Fitting a nanobody to a PepSY-like domain

How does a binder grip a surface where a bulky tryptophan lies among small threonines, charged lysines and exposed backbone? It has to cover nonpolar patches while leaving polar groups with partners. That is the problem posed by our target, a putative beta-lactamase-inhibitor-like PepSY-like domain-containing protein from Bacteroidota.

Here is the target: MTVIIANALCMGLFAQEKEGKSITPPDNVRAAFKKTFTGVSKVKWEKEGNDYEVNFVQQKKEMSAVFDSKGTWKETEEEIAVASLPAAAASYVKSHYNSTKIKEVAKITKAGGVVNYEAEVNKTDVIFDAQGNFIKEEKDSD

And here is the starting nanobody: DVQLVESGGGLVQPGGSLRLSCAASESISDIDYMAWYRQGPGEQRELVAVIKGDGSATYADSVKGRFTISRDNAKNMVYLLMSNLRPEDTAVYYCNRLFQGPWGQGTQVTVSS

Predicted structure:
């Protein structure tokens, strides 16, 4: 089972209304972020276990990334068009959620090459692998 | 505003090899992560390989063991050596900083018998 990193701290892309505590990251982590992502705005840092999560906007897309304490990039989550969700995943939502109303979609790319997709349906985050196969669902705690 | 020009694509038979090149308009020595992406017909652009300034690299599972990313900071070049190519590797390949735009024209790789 693939662990869903985007929502590990109850701070998934689609749970943005639930604000975590803003922090100041170590200088090396902030520097690594600046070297990795340019043209960013609305930067907010949060602690994620022993790692650091940064939420930001790049080219008008909601983004997040995770860096470890050494400044090594671990993953990026990016908002994508609903139409870009893999067809198998879209079909799964239609048949299992009694609705085709997908609110938002994100693509999660991990440093190890793993890609997941996350679709928000009725306050539920539904997680798929790169081929659109269902992995799990996580309900919004609100 | 780094401009990146991809080259080295072409038509190749299954099992063949190609070496893609990426020439940067500015120094890449201070850029921590450089990457190759690809976009197949009707597909999303996907990350293929990432290389850090220290030479360490990671790969998508679909290309692991067949592709090798490298960088030459002195020449402002990034390379992708592709071996044992398969039809599903057919795509436009792009070089860029990790998760950055803008994108170049890319270089077409077509694997077809």
């Amino acid at each position: 089972m693939t662990v869903i990193i985007a929502n590990a701290l109850c701070m998934g892309l689609f749970a943005q209304e639930k604000e975590g505590k803003s922090i100041t990251p170590p200088d090396n982590v902030r520097a690594a972020f600046k070297k990795t992502f340019t043209g960013v705005s609305k930067v907010k840092w949060e602690k994620e276990g022993n790692d650091y999560e940064v939420n930001f906007v790049q080219q008008k897309k909601e983004m997040s990334a995770v860096f470890d304490s050494k400044g090594t990039w671990k993953e990026t989550e990016e908002e994508i068009a609903v139409a870009s969700l893999p067809a198998a995943a879209a079909s799964y939502v239609k048949s299992h959620y009694n609705s085709t109303k997908i609110k938002e979609v994100a693509k999660i790319t991990k440093a190890g090459g793993v890609v997941n997709y996350e679709a928000e349906v009725n306050k539920t985050d539904v997680i798929f692998d790169a081929q659109g196969n269902f992995i799990k669902e996580e309900k919004d705690s609100d | 505003d780094v401009q990146l020009v991809e080259s080295g694509g072409g038509l190749v038979q299954p099992g063949g090899s190609l070496r893609l090149s990426c020439a940067a308009s500015e120094s890449i020595s201070d850029i921590d992560y450089m990457a190759w992406y690809r976009q197949g017909p009707g597909e999303q652009r996907e990350l293929v390989a990432v290389i850090k300034g220290d030479g360490s690299a990671t790969y998508a599972d679909s290309v692991k063991g067949r592709f090798t990313i490298s960088r030459d900071n002195a020449k402002n070049m990034v390379y992708l050596l592709m071996s044992n190519l398969r039809p599903e590797d057919t795509a436009v390949y792009y070089c860029n900083r990790l998760f950055q735009g803008p994108w170049g024209q890319g270089t077409q790789v077509t694997v077809s018998s």

Every structure and outcome here is computed, and none comes from an experiment. Residues are numbered sequentially along each chain, without an antibody scheme.

At the start, the binder's Tyr33, Leu98 and Phe99 gather around target Trp73. Its Asp32 lies against a target helix at Lys35, and its framework Leu47 meets a target strand at Thr109. This design is our first parent, the running best against which a trial is judged.

The first trial puts glutamine in place of Leu98 and glycine in place of Phe99, in CDR3. The predicted effect is strongly negative. In the parent, both touch target Trp73, and the phenyl ring also reaches target Phe37, Thr76 and Thr109. Losing so much nonpolar surface may be costly, but the variant cannot be placed reliably.

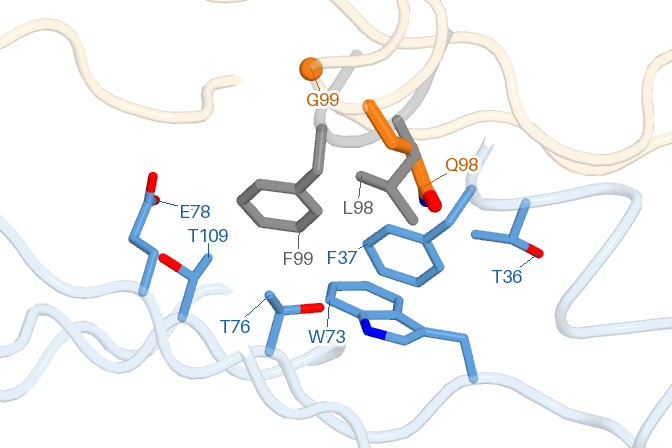
Glutamine in place of Leu98 and glycine in place of Phe99 are overlaid on the parent's pose near target Phe37 and Trp73, with old side chains gray, new ones orange and target residues blue. Here and below, any dashes link polar atoms that lie close in one sampled model; the discussion ignores those that don't recur across predictions.

Next come serine in place of Asp32, isoleucine in place of Thr58 and asparagine in place of Pro102. The calculation disfavors them. Binder Thr58 hydrogen-bonds to the backbone of target Ala111, which an isoleucine side chain cannot do. With the new pose uncertain, that is only one possible cause.

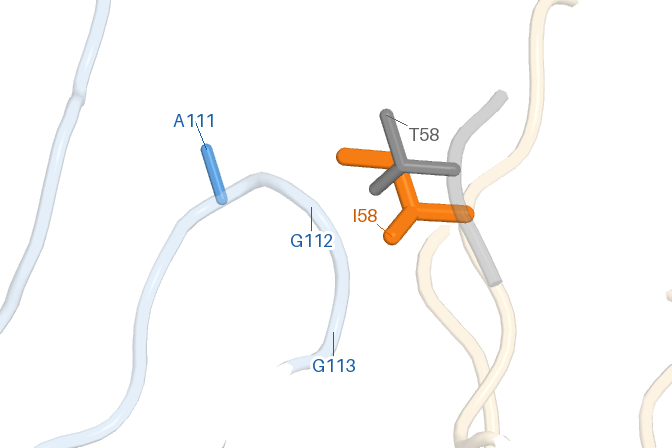
Isoleucine in place of Thr58 is shown by target Ala111, Gly112 and Gly113.

The third trial has isoleucine in place of Arg97, asparagine in place of Gln100 and histidine in place of Pro102. It is predicted to destabilize the complex. The parent's Gln100 hydrogen-bonds to target Thr38, Gln58 and the Thr36 backbone. A shorter amide might not reach them, although the new contacts are unresolved.

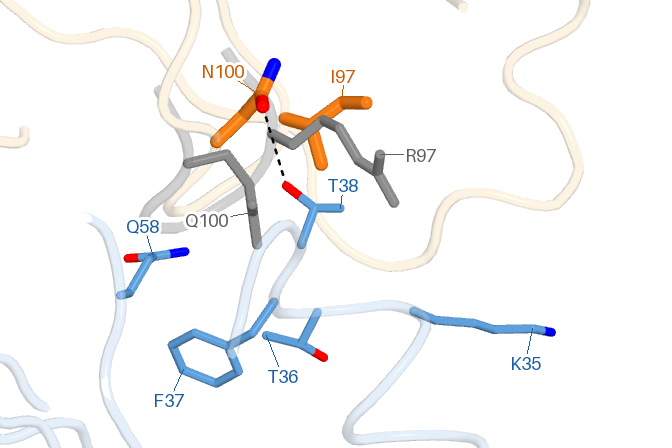
Isoleucine in place of Arg97 and asparagine in place of Gln100 appear with target Thr36, Thr38 and Gln58.

With asparagine in place of both Phe99 and Gly101, we expect a weaker binder. The ring lying against target Phe37 and Trp73 is removed, and a flexible glycine near target Gln59 gains a side chain. Either could matter, and no dependable pose emerges.

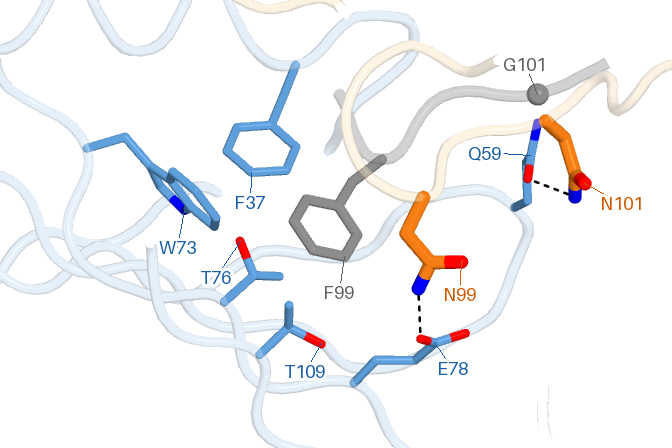
Asparagines in place of Phe99 and Gly101 appear with target Phe37, Gln59 and Trp73.

Now take CDR2, with leucine in place of Val50, asparagine in place of Lys52 and glycine in place of Thr58. The predicted effect is strongly positive. Where valine only grazes target Trp73, the longer leucine rests against it and target Gly113. Binder Asn52 has no steady partner. Gly58 gives up the threonine's hydrogen bond, but neighboring binder Tyr59 gains one, backbone to backbone, with target Gly112. Perhaps removing a side chain lets the main chains approach.

Elsewhere, binder Asp32 gains a salt bridge to target Lys35, binder Leu47 shifts from target Thr109 to Gly113, and binder Tyr33 and Arg45 lose hydrogen bonds. The three mutations share the credit and pass into the new parent.

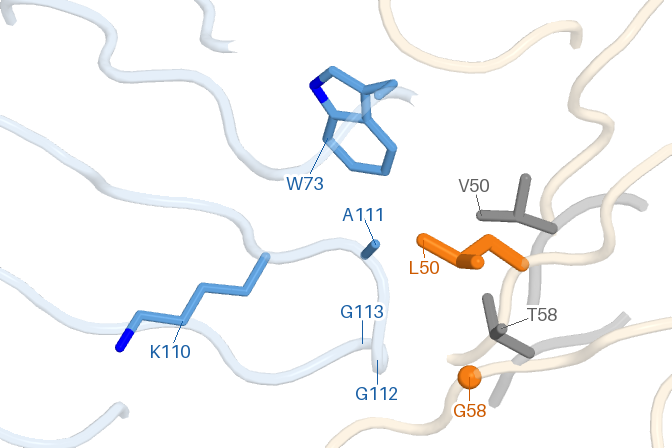
Leucine in place of Val50 and glycine in place of Thr58 are drawn with target Trp73 and Ala111 through Gly113.

The sixth trial brings tyrosine in place of Asp32, valine in place of Leu50, histidine in place of Gly58 and alanine in place of Gly101. The calculation heavily disfavors it. Its pose is unclear, but it removes the charge paired with target Lys35 and shortens the side chain against target Trp73, both plausible costs.

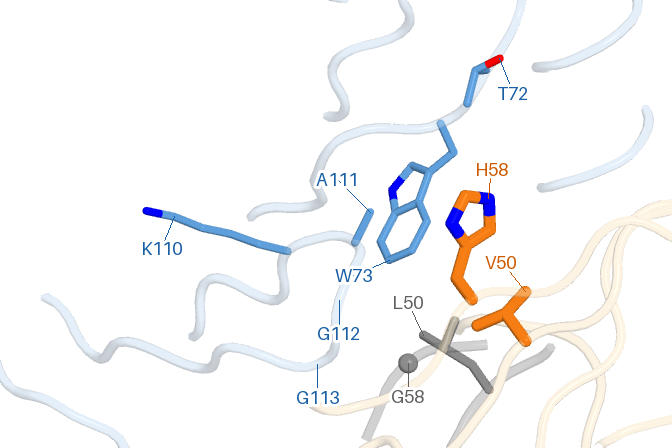
Valine in place of Leu50 and histidine in place of Gly58 appear with target Trp73 and Gly112.

Consider asparagine in place of Asp32, aspartate in place of Tyr59, and valine in place of both Leu98 and Phe99. This set is predicted to be highly deleterious. The short valines may cover target Trp73 less well than the residues they replace, though without a trustworthy structure we cannot assign blame.

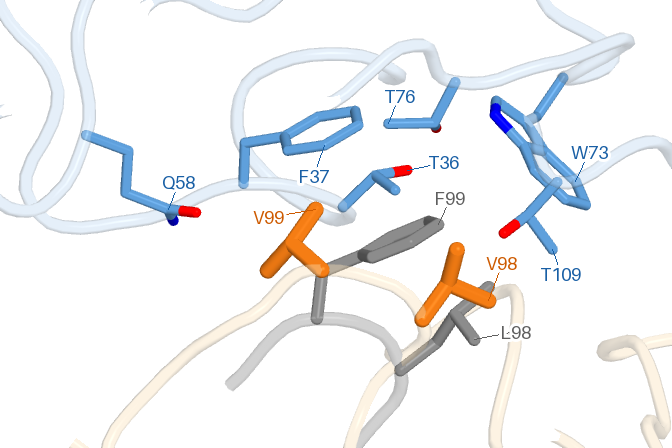
Valines in place of Leu98 and Phe99 are shown with target Phe37, Trp73 and Thr76.

The eighth trial uses valine in place of Tyr33, threonine in place of Phe99 and aspartate in place of Gln100. We expect a much weaker binder. Aromatic rings are withdrawn from target Trp73, and the amide bonded to target Thr36 and Thr38 becomes a carboxylate, unable to donate hydrogen bonds. Either might hurt, but the resulting arrangement is unknown.

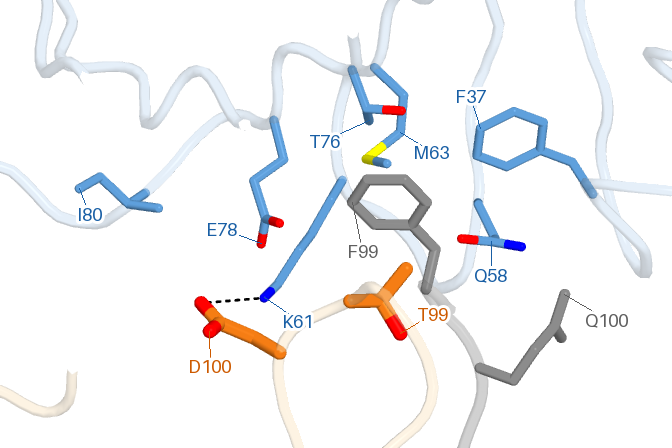
Threonine in place of Phe99 and aspartate in place of Gln100 appear with target Phe37, Gln58 and Thr76.

Then we have glutamine in place of Asp32, asparagine in place of Tyr33 and serine in place of Gly58. Together they are predicted to destabilize the complex greatly. The parent's salt bridge to target Lys35 and ring contact with target Trp73 are no longer possible. Serine might also crowd the target loop around Gly112, though the model is too uncertain to show it.

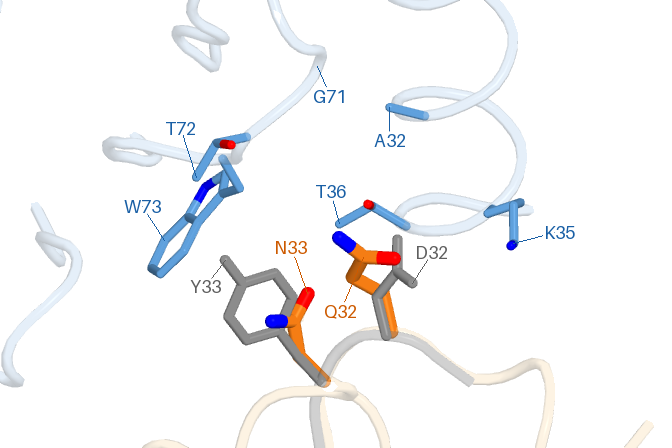
Glutamine in place of Asp32 and asparagine in place of Tyr33 are drawn with target Lys35, Thr36 and Trp73.

The tenth trial combines asparagine in place of Gly58, threonine in place of Phe99 and aspartate in place of Gln100. The predicted effect is large and negative. Again no pose is reliable. The CDR3 pair repeats the eighth trial, which suggests disrupted contacts around target Thr36 to Thr38, but the lost glycine may contribute too.

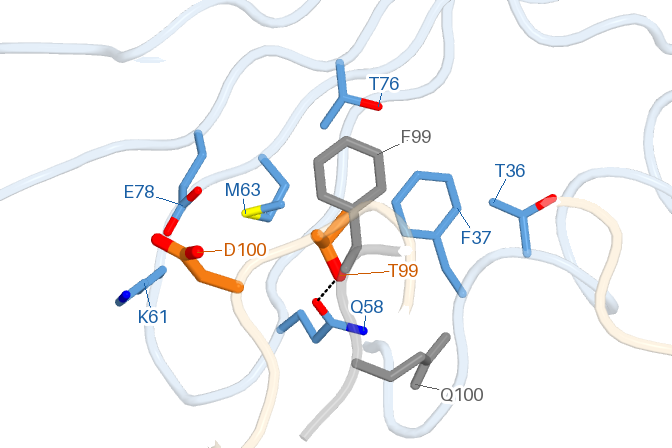
Threonine in place of Phe99 and aspartate in place of Gln100 are shown with target Thr36, Phe37 and Gln58.

What about arginine in place of Leu50, tyrosine in place of Gly58 and tryptophan in place of Tyr59? They are strongly disfavored by the calculation. In the parent, these positions meet target Trp73 and the loop from Ala111 to Gly113. Larger side chains, one charged, may overfill that space, although their placement is undetermined.

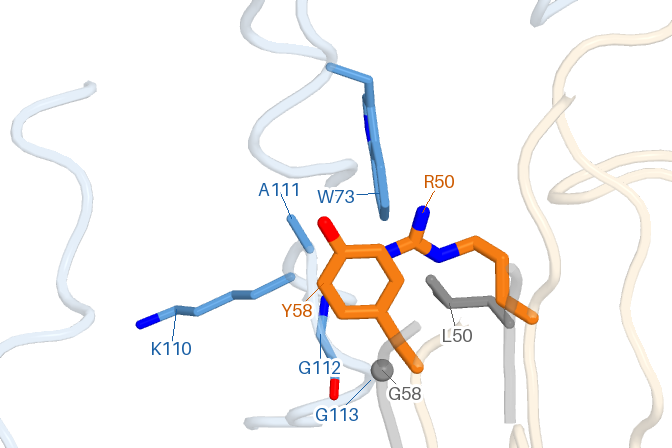
Arginine in place of Leu50 and tyrosine in place of Gly58 appear with target Trp73 and Ala111 through Gly113.

The twelfth trial has valine in place of Leu50 and serine in place of Gly58. It is predicted to be severely deleterious. This nearly restores the starting valine and threonine, beside target Trp73 and Ala111, while keeping binder Asn52. No clear pose results, but we can infer that the leucine, the glycine or both matter.

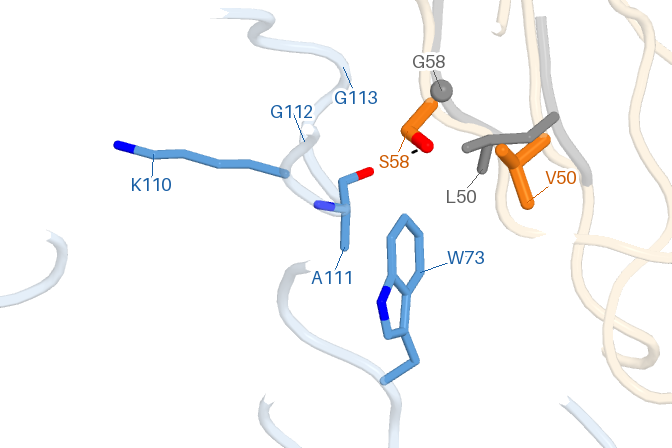
Valine in place of Leu50 and serine in place of Gly58 are drawn with target Trp73, Ala111 and Gly112.

With tyrosine in place of Leu50 and leucine in place of Tyr59, the predicted effect is negative. The new tyrosine lies against target Trp73 and hydrogen-bonds to the target's Gly112 backbone. Binder position 59 keeps its own bond to that glycine, which needs only main-chain atoms. Binder Leu47 loses target Gly113 while binder Tyr33 gains target Thr36, so the contacts do not clearly explain the decline.

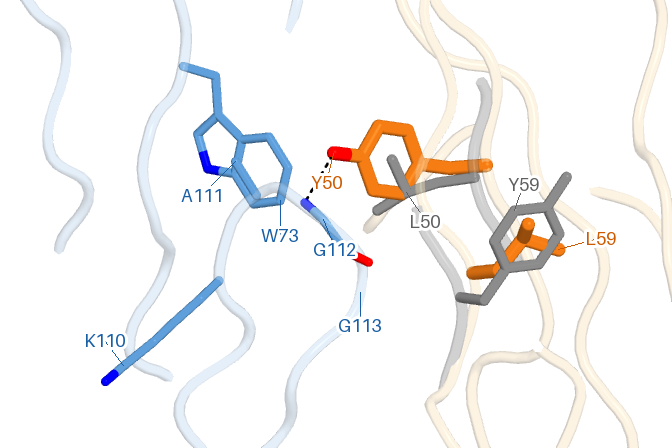
Tyrosine in place of Leu50 and leucine in place of Tyr59 appear with target Trp73, Gly112 and Gly113.

In CDR1, we now have asparagine in place of Asp30, phenylalanine in place of Ile31, asparagine in place of Asp32 and valine in place of Tyr33. The set is predicted to stabilize the complex. Binder Asn32 gives up the salt bridge but stays against target Lys35, adding packing and a hydrogen bond with target Thr36. Valine keeps the contact with target Trp73, while binder positions 30 and 31 only brush the lysine. The neutral amide may suit this helix, but it is not tested alone, and all four mutations carry forward.

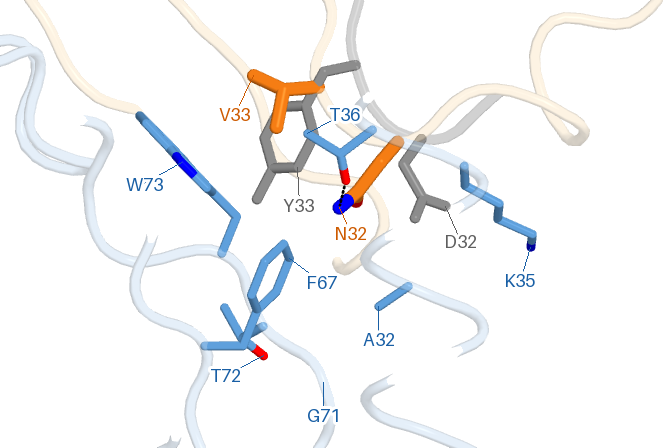
Asparagine in place of Asp32 and valine in place of Tyr33 are shown with target Lys35, Thr36 and Trp73.

The fifteenth trial introduces aspartate in place of Ser29, tyrosine in place of Asn52, tryptophan in place of Phe99 and leucine in place of Gln100. A far weaker binder is expected. In this parent, Asn52 hydrogen-bonds to the backbone of target Trp73, and Gln100 to target Thr36 and Thr38. Losing those amides while adding bulk could spoil the fit, though the new geometry is unsettled.

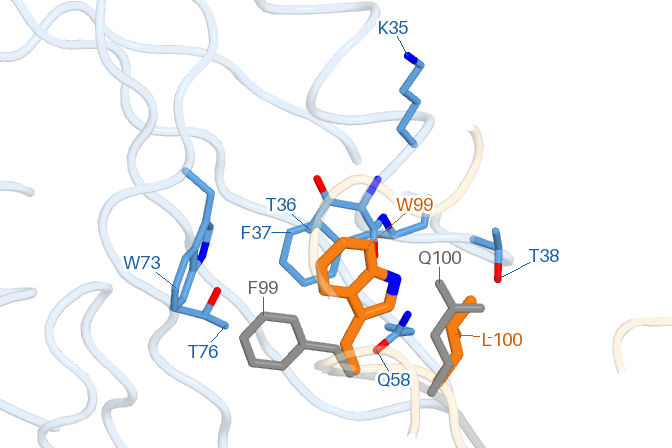
Tryptophan in place of Phe99 and leucine in place of Gln100 are overlaid on the parent's pose near target Thr36, Thr38 and Trp73.

Next are leucine in place of Phe31, valine in place of Leu50 and proline in place of Gly58. The calculation disfavors them by a wide margin. Valine still touches target Trp73, and proline meets target Ala111. Despite some added contacts elsewhere, binder Tyr59 loses its backbone bond to target Gly112, and binder Phe99 leaves target Phe37. The rigid proline may hinder the pairing of main chains.

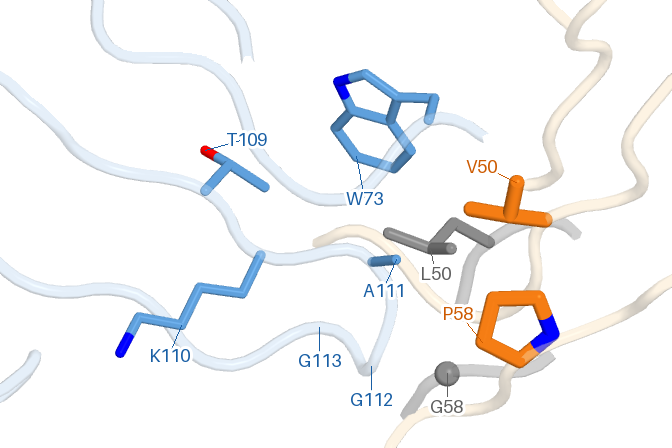
Valine in place of Leu50 and proline in place of Gly58 appear with target Trp73, Ala111 and Gly112.

The seventeenth trial puts aspartate in place of Gly55 and glutamine in place of Phe99. The pair is predicted to be beneficial. Binder Asp55 makes no steady contact, while Gln99 trades the ring's broad packing for a hydrogen bond to target Lys107. Binder Gln100 loses its bond to the side chain of target Thr38, but settles against target Phe37 and Gln58, hydrogen-bonding to the latter. These contacts may repay the loss of the ring, and both mutations are kept.

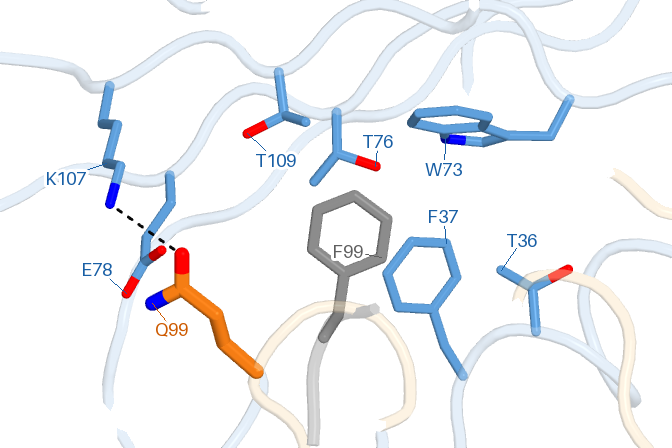
Glutamine in place of Phe99 is drawn with target Phe37, Trp73 and Lys107.

That design is the best overall, predicted to be a far stronger binder than the start, with a confidently modelled interface: DVQLVESGGGLVQPGGSLRLSCAASESISNFNVMAWYRQGPGEQRELVALINGDDSAGYADSVKGRFTISRDNAKNMVYLLMSNLRPEDTAVYYCNRLQQGPWGQGTQVTVSS

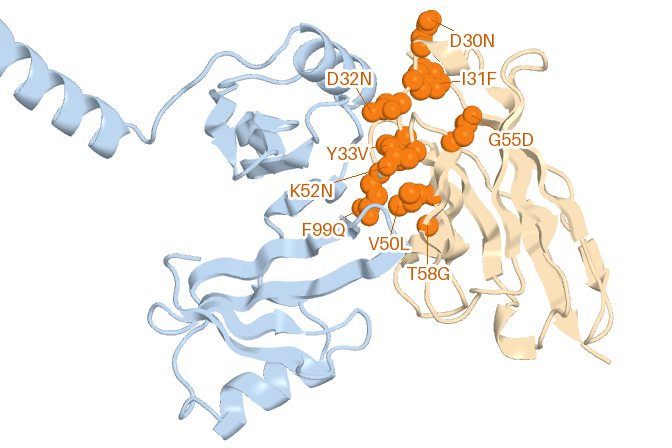
The whole final complex shows the target in pale blue and the binder in pale orange, with side chains that differ from the start as orange spheres.

So what does this target want? The predictions favor aliphatic side chains around target Trp73, supplied by binder Val33, Leu50 and Leu98, with the amide of Asn52 bonding to the tryptophan's backbone. At the target's Gly112 loop, they favor glycine at binder position 58, a main-chain hydrogen bond from position 59, and Leu47 alongside. Around the polar edge they favor neutral amides: binder Asn32 for target Thr36, binder Gln99 for target Lys107, and binder Gln100 for target Gln58 and the Thr36 and Thr38 backbone.

The calculations disfavor combinations that replace binder Leu50, Gly58, Leu98 or Gln100. At position 99, phenylalanine and glutamine both serve, whereas shorter residues and tryptophan appear only in disfavored variants. Because every trial changes several residues, these preferences remain inferences, pointing toward a binder that covers the tryptophan, leaves the loop uncrowded and gives the surrounding polar groups partners.